# Mutating a minibinder against a cytoplasmic protein from Bacillota

The target is a cytoplasmic protein from Bacillota, possibly a single domain of it.

Target sequence: MKIRDLLPIGSIVRLKDGEKRLMINGIMQSDASGDGKEYNYLGILYPEGHIGDQFQYLFNHEDIKEIVFRGYEDIERTEFLDKLTKLYEQ

Starting binder: RRRIITVTKRENGIEVQVIVIEDDDDGLILVRVRIIRDGKVKANIWVFADKPGEFTFTIPVRNVIVTINVKVFFDDGELKVNVRVKVTPRRRRR

Co-folded model of the target and the binder:
Amino acid sequence: MKIRDLLPIGSIVRLKDGEKRLMINGIMQSDASGDGKEYNYLGILYPEGHIGDQFQYLFNHEDIKEIVFRGYEDIERTEFLDKLTKLYEQ
Amino acid sequence: RRRIITVTKRENGIEVQVIVIEDDDDGLILVRVRIIRDGKVKANIWVFADKPGEFTFTIPVRNVIVTINVKVFFDDGELKVNVRVKVTPRRRRR
Repeated sequence: MKIRDLLPIGSIVRLKDGEKRLMINGIMQSDASGDGKEYNYLGILYPEGHIGDQFQYLFNHEDIKEIVFRGYEDIERTEFLDKLTKLYEQ
Repeated sequence: RRRIITVTKRENGIEVQVIVIEDDDDGLILVRVRIIRDGKVKANIWVFADKPGEFTFTIPVRNVIVTINVKVFFDDGELKVNVRVKVTPRRRRR
């Protein structure tokens, strides 16, 4: 998965194994387990939002079956992703 | 090429993980800071810089304030990172 191809934060999706909608509120995130696995996305329940740390979901782009709404994009986001691309994709 | 330094500090049940990535060609620096308490990630912080420097983060985590100082510098051409963590009680108003 190329960093520039990540969905913007604020995107609303459904995963292949569920009906509940999630809002993406983080990218390139890992859990605290210490195994170091990094996921493309961190999501929270839609429409509830942040209702506790136990209701945060790590997943990858291939886990998404439907993009319900694509979040906000602008030049600031593009520049942010360009910097990450430079540092992570060599 | 790029340089990567990871530093982990533990203080009063708080774990702070700092990752510093530097791009050797143009000097782009990323500082990522994670704060973990009770096996849960409480904060994820991203800061970009175009030169070495000192970064301070002050983050409330439940009943404490976590102050994190990250110093990024070159010593004899080698990238170095010094991390200090201070955990203090949150003030209560009377």

All structures and outcomes here are computational: a prediction, not an assay, decides how each design ranks.

## Step 1: Arg34 to His and Ile36 to Phe

Mutating binder Arg34 to His and Ile36 to Phe, both on strand 3, gives a design that ranks better and becomes the current lead. Arg34 hydrogen bonds to the backbone of target Asp31, whereas His34 bonds to target Gln29 and lies against Gln29 and Ser30. Ile36 reaches only target Ala32, while Phe36 covers Ser30 through Ala32. Binder Gln17 and the Val41 backbone also gain hydrogen bonds, to target Ser30 and Gln56 respectively. Flat rings seem to suit this stretch, though neither mutation can take the credit alone.

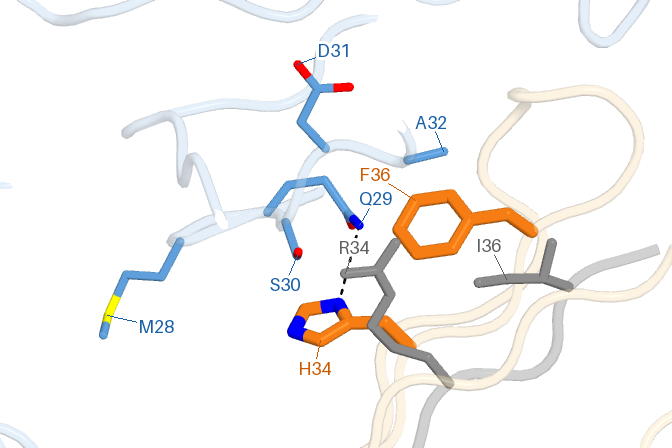
Arg34 to His and Ile36 to Phe beside target Gln29 through Ala32, with old side chains gray, new ones orange and target residues blue. In every panel, a dashed line is a polar contact in that particular model; the discussion ignores those that don't recur across predictions.

## Step 2: Asp26 to Glu and Trp46 to Phe

Predicted binding is stronger with Asp26 to Glu, in a loop, and Trp46 to Phe, on strand 4, so both carry forward. Glu26 rests against target Lys86 without the salt bridge that Asp26 makes. Phe46 meets the same hydrophobic patch as Trp: target Met28, Phe80 and Leu84. The smaller ring may fit more comfortably, but the contacts do not explain the gain.

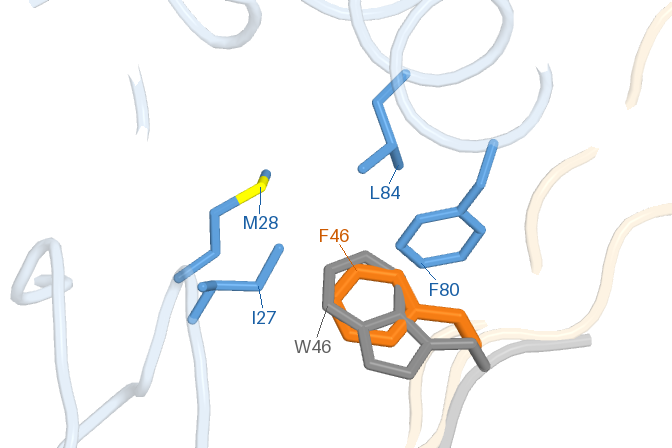
Trp46 to Phe beside target Met28, Phe80 and Leu84.

## Step 3: Leu28 to Tyr and Phe36 to Tyr

Leu28 to Tyr and Phe36 to Tyr, both on strand 3, leave the ranking about the same, and the current lead stays. Each tyrosine keeps the old packing and adds a hydrogen bond to the target backbone, Tyr28 at Lys83 and Tyr36 at Ser30. Such bonds may only repay the cost of taking a hydroxyl out of water.

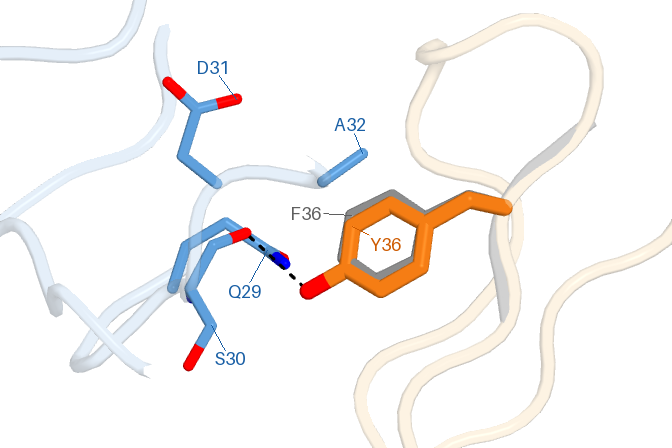
Phe36 to Tyr beside target Ser30, Asp31 and Ala32.

## Step 4: Phe36 to Leu and Lys40 to Ala

Combining Phe36 to Leu with Lys40 to Ala is expected to hurt, and the pair is dropped. Leu36 still touches target Asp31 and Ala32 but loses Ser30, and binder His34 loses its bond to target Gln29. On strand 4, Ala40 stays against target Asp53 but offers it no positive charge. Either the missing ring or the missing charge could matter.

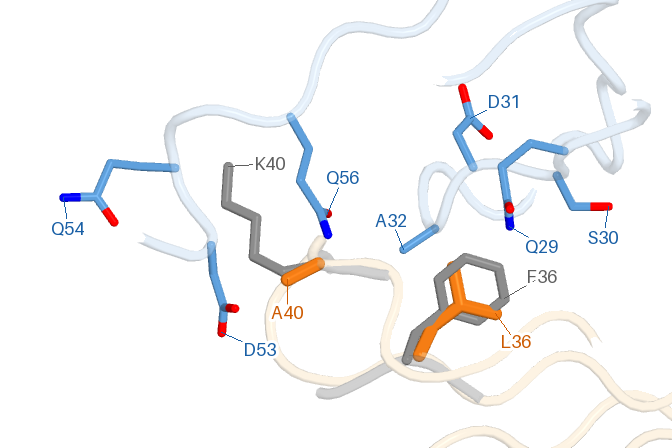
Phe36 to Leu and Lys40 to Ala with target Ser30 through Ala32, Asp53 and Gln54.

## Step 5: Phe36 to Ile and Val64 to Ile

With Phe36 to Ile and Val64 to Ile, the design ranks far worse than the current lead. Ile36 retreats to target Ala32 alone, and binder Gln17 loses its bonds to target Ser30 and Asp31. Position 64, on strand 6, has no consistent target contact in either form, so losing the ring at 36 is the likelier cause.

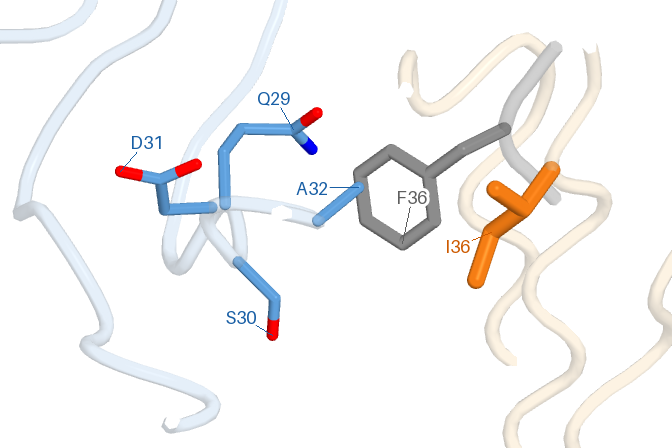
Phe36 to Ile beside target Ser30, Asp31 and Ala32.

## Step 6: Leu30 to Glu and Phe36 to Tyr

Leu30 to Glu with Phe36 to Tyr makes predicted binding much weaker, and neither is kept. On strand 3, Glu30 still meets target Leu87 and Tyr88 and even hydrogen bonds to the latter. Tyr36 retains the ring's packing and adds bonds to target Gln29 and Ser30. Since Tyr36 is tolerated in step 3, suspicion falls on Glu30: burying a carboxylate against hydrophobic helix residues probably costs more than a hydrogen bond returns.

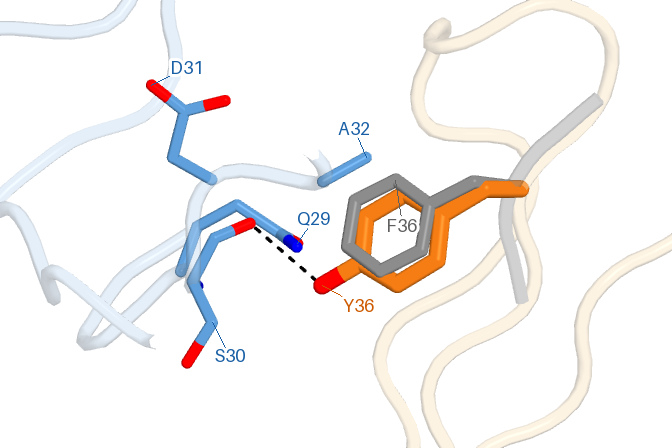
Phe36 to Tyr with target Gln29 through Ala32.

## Step 7: Phe46 to Glu

Phe46 to Glu is predicted to destabilize the complex greatly and is discarded. Where the ring sits against target Met28, Phe80 and Leu84, Glu46 only grazes Phe80. Nearby, binder Asn44 loses its bond to the backbone of target Ile27. As a lone mutation, this is good evidence that the patch favors a nonpolar partner.

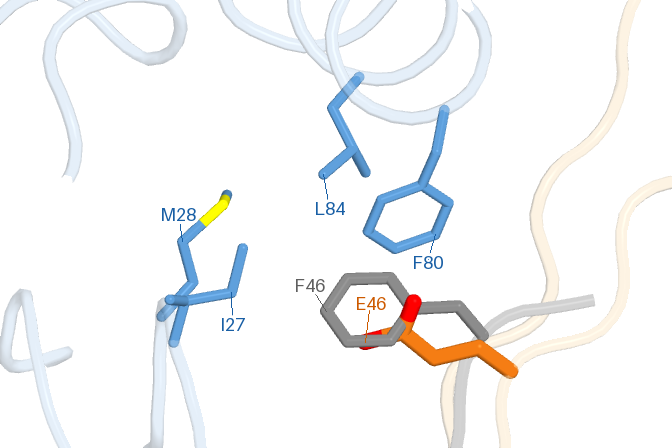
Phe46 to Glu beside target Ile27, Met28, Phe80 and Leu84.

## Step 8: Gly39 to Ala and Lys42 to Leu

The ranking hardly moves with Gly39 to Ala and Lys42 to Leu, so the current lead stands. Loop position 39 only brushes target Ala32 either way. On strand 4, Leu42 gives up the salt bridge to target Asp53, which suggests that this charge pair contributes little.

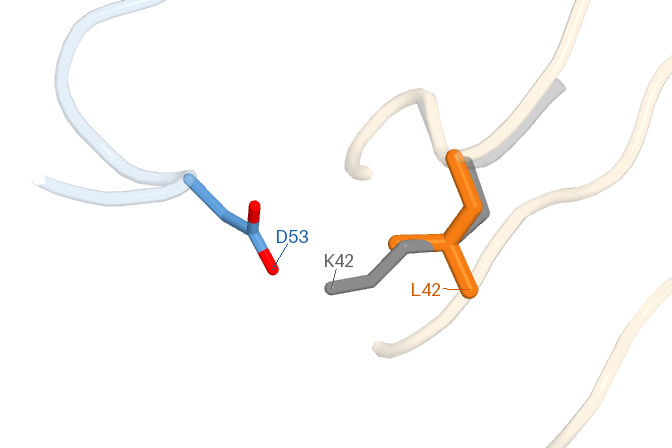
Lys42 to Leu beside target Asp53.

## Step 9: Val41 to Pro

Val41 to Pro, on strand 4, is expected to help, and this design becomes the current lead. Pro41 keeps the contact with target Gln29 and the backbone hydrogen bond to target Gln56, and now leans on Gln56 in place of target Leu42. Binder His34 gains a bond to target Glu38. Proline restricts the backbone, so it may hold this segment in a shape that suits the target.

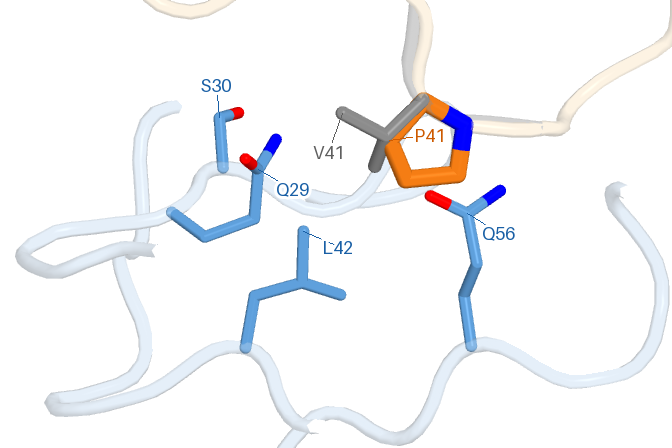
Val41 to Pro among target Gln29, Leu42 and Gln56.

## Step 10: Phe36 to Glu and Asn44 to Ile

Together, Phe36 to Glu and Asn44 to Ile rank far worse and are not carried forward. Glu36 makes hydrogen bonds to target Ala32 and Ser33, but covers less surface and puts a negative charge near target Asp31. On strand 4, Ile44 touches target Gln29 but cannot reproduce the amide's bonds to that residue and the Ile27 backbone. Repulsion and lost polar pairing may both contribute.

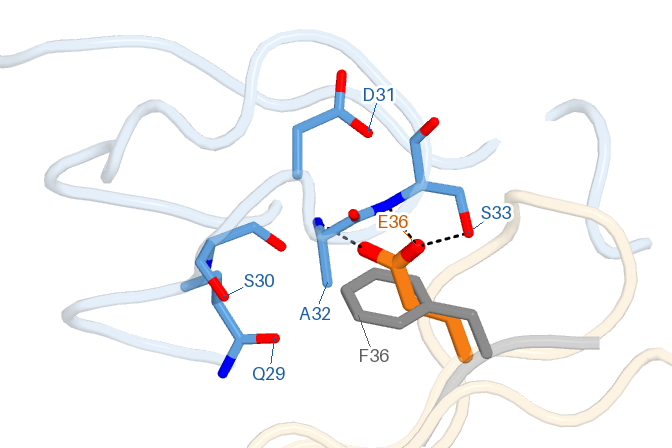
Phe36 to Glu beside target Asp31, Ala32 and Ser33.

## Step 11: Glu26 to Phe

Predicted binding is weaker after Glu26 to Phe, so Glu stays. Both side chains lie against target Lys86, but an acid plausibly complements that lysine better, even without a salt bridge. Farther off, binder His34 loses its bond to target Glu38, and Pro41 its packing against target Gln56.

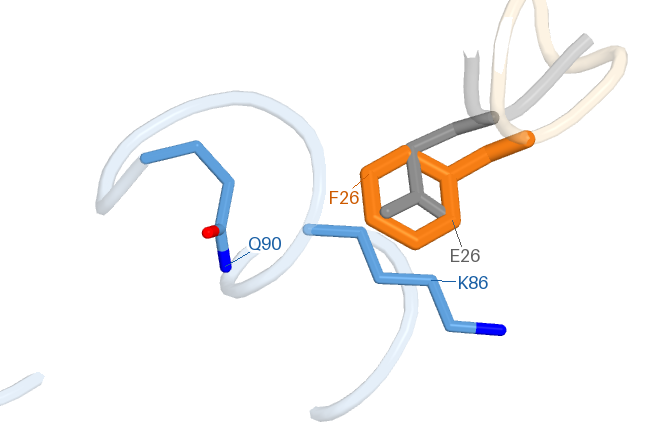
Glu26 to Phe near target Lys86 and Gln90.

## Step 12: Asp23 to Glu and Phe46 to Ile

Asp23 to Glu plus Phe46 to Ile ranks worse than the current lead. Position 23, on strand 2, makes only glancing contact with the target helix in either form. Ile46 keeps target Phe80 but loses Met28 and Leu84. The likely lesson is that position 46 needs the reach of a ring as well as hydrophobicity.

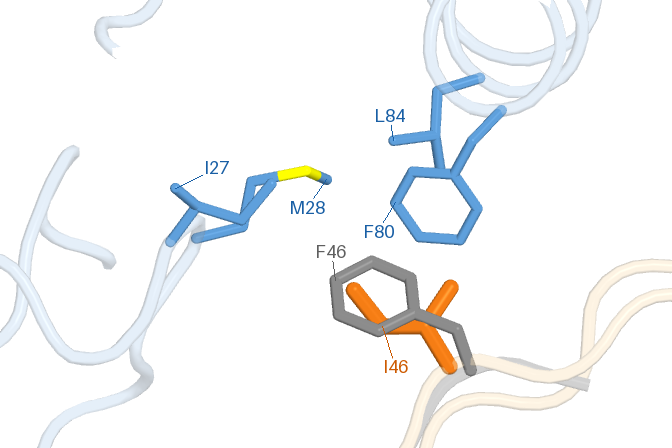
Phe46 to Ile beside target Met28, Phe80 and Leu84.

## Step 13: Pro41 to Asn and Phe48 to Glu

Pro41 to Asn and Phe48 to Glu, both on strand 4, are expected to hurt badly and are dropped. The binder can no longer be placed reliably on the target, so there are no new contacts to interpret. In the current lead, Phe48 nestles among target Phe80, Lys83, Leu84 and Leu87. A charge there is plausibly disruptive, but its effect cannot be separated from losing the proline.

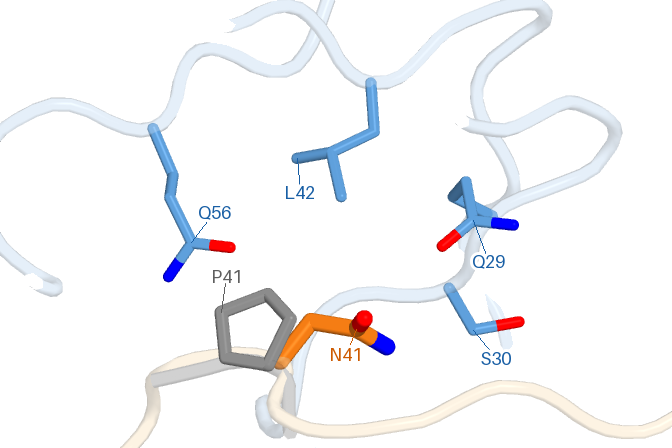
Pro41 to Asn with target Gln29, Leu42 and Gln56.

## Step 14: Arg2 to Pro and Arg84 to Trp

Mutating binder Arg2 to Pro and Arg84 to Trp leaves predicted binding essentially unchanged, and neither is adopted. On strand 1, Arg2 bonds to the backbone of target Leu87 and Tyr88, while Pro2 simply touches target Gln90, so those bonds look dispensable. Binder position 84, on strand 7, has no lasting target contact before or after.

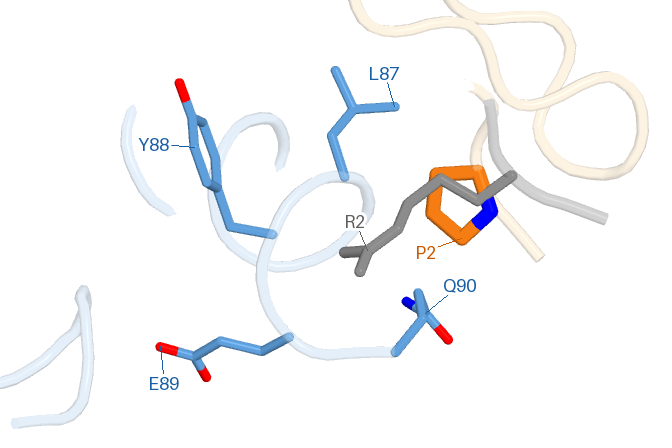
Arg2 to Pro near target Leu87, Tyr88 and Gln90.

## Step 15: Ile21 to Leu

Ile21 to Leu, on strand 2, ranks about level with the current lead, which keeps Ile. Both isomers contact target Leu87 and Tyr88, so the exact branching seems unimportant here.

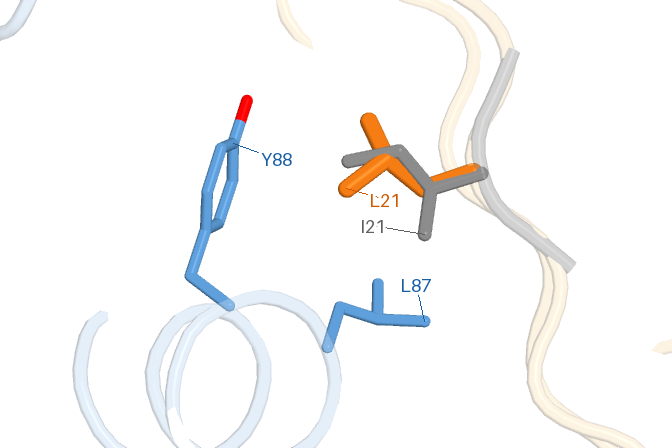
Ile21 to Leu beside target Leu87 and Tyr88.

## Step 16: His34 to Phe and Arg62 to Lys

His34 to Phe with Arg62 to Lys is predicted to be roughly neutral, and the current lead is retained. Phe34 still lies against target Gln29 and Ser30 but lacks the histidine's hydrogen bonds to them and to Glu38. Loop position 62 just skims target Asp53 either way. Ring packing at 34 may therefore matter more than those bonds.

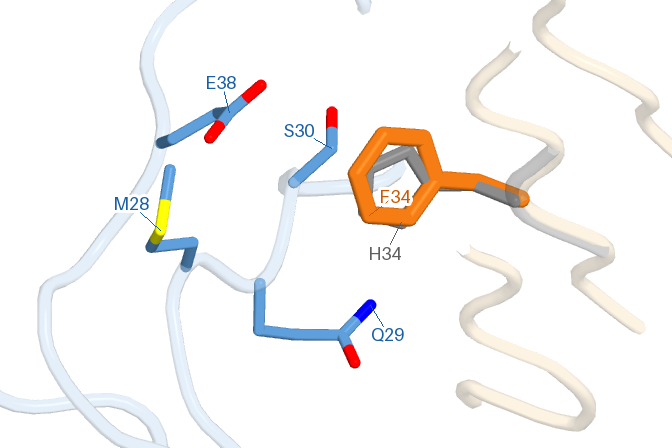
His34 to Phe beside target Gln29, Ser30 and Glu38.

## Step 17: Phe48 to Pro

With Phe48 to Pro, predicted binding is far weaker, and the mutation is rejected. Pro48 keeps target Phe80 and Lys83 but no longer reaches Leu84 or Leu87. Proline also removes a backbone NH and may distort the strand at this position, so the loss could reflect both packing and shape.

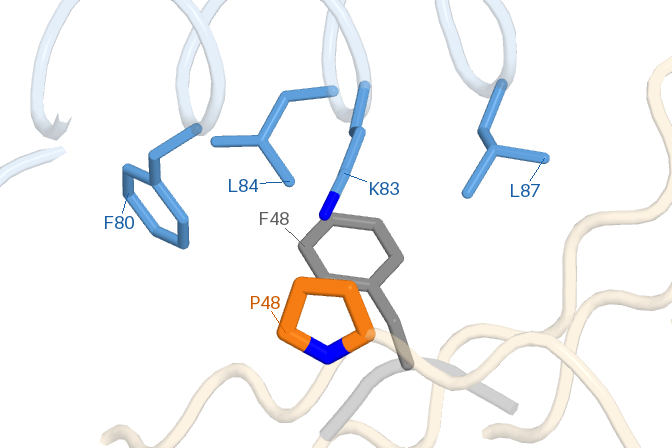
Phe48 to Pro beside target Phe80, Lys83, Leu84 and Leu87.

## The final design

The best design overall comes from step 9. It carries Asp26 to Glu, Arg34 to His, Ile36 to Phe, Val41 to Pro and Trp46 to Phe. It ranks far better than the start, and its interface is predicted with confidence.

Final binder: RRRIITVTKRENGIEVQVIVIEDDDEGLILVRVHIFRDGKPKANIFVFADKPGEFTFTIPVRNVIVTINVKVFFDDGELKVNVRVKVTPRRRRR

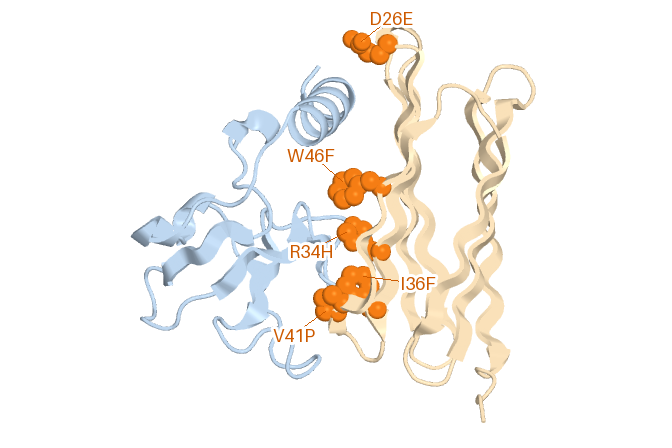
The final complex, with the target pale blue, the binder pale orange and side chains that differ from the start as orange spheres.

## What this target wants from a binder

The predictions favor hydrophobic cover for target Met28 and the helix face formed by Phe80, Leu84, Leu87 and Tyr88. On the binder, that means Phe at 46 and 48, Leu at 30, and Ile or Leu at 21. Along target Gln29 through Ala32, they favor rings: His or Phe at binder position 34, and Phe or Tyr at 36. Binder Pro41 and Glu26 are also preferred, and the hydrogen-bonding Asn44 looks worth keeping, although it is never tested alone.

The predictions argue against Glu at binder positions 30, 36, 46 and 48, aliphatic replacements for the rings at 36 and 46, Pro at 48 and Phe at 26. Of these, only Glu46, Pro48 and Phe26 are isolated by single mutations. Adding or removing a hydrogen bond or salt bridge often changes little, so preserve the packing first.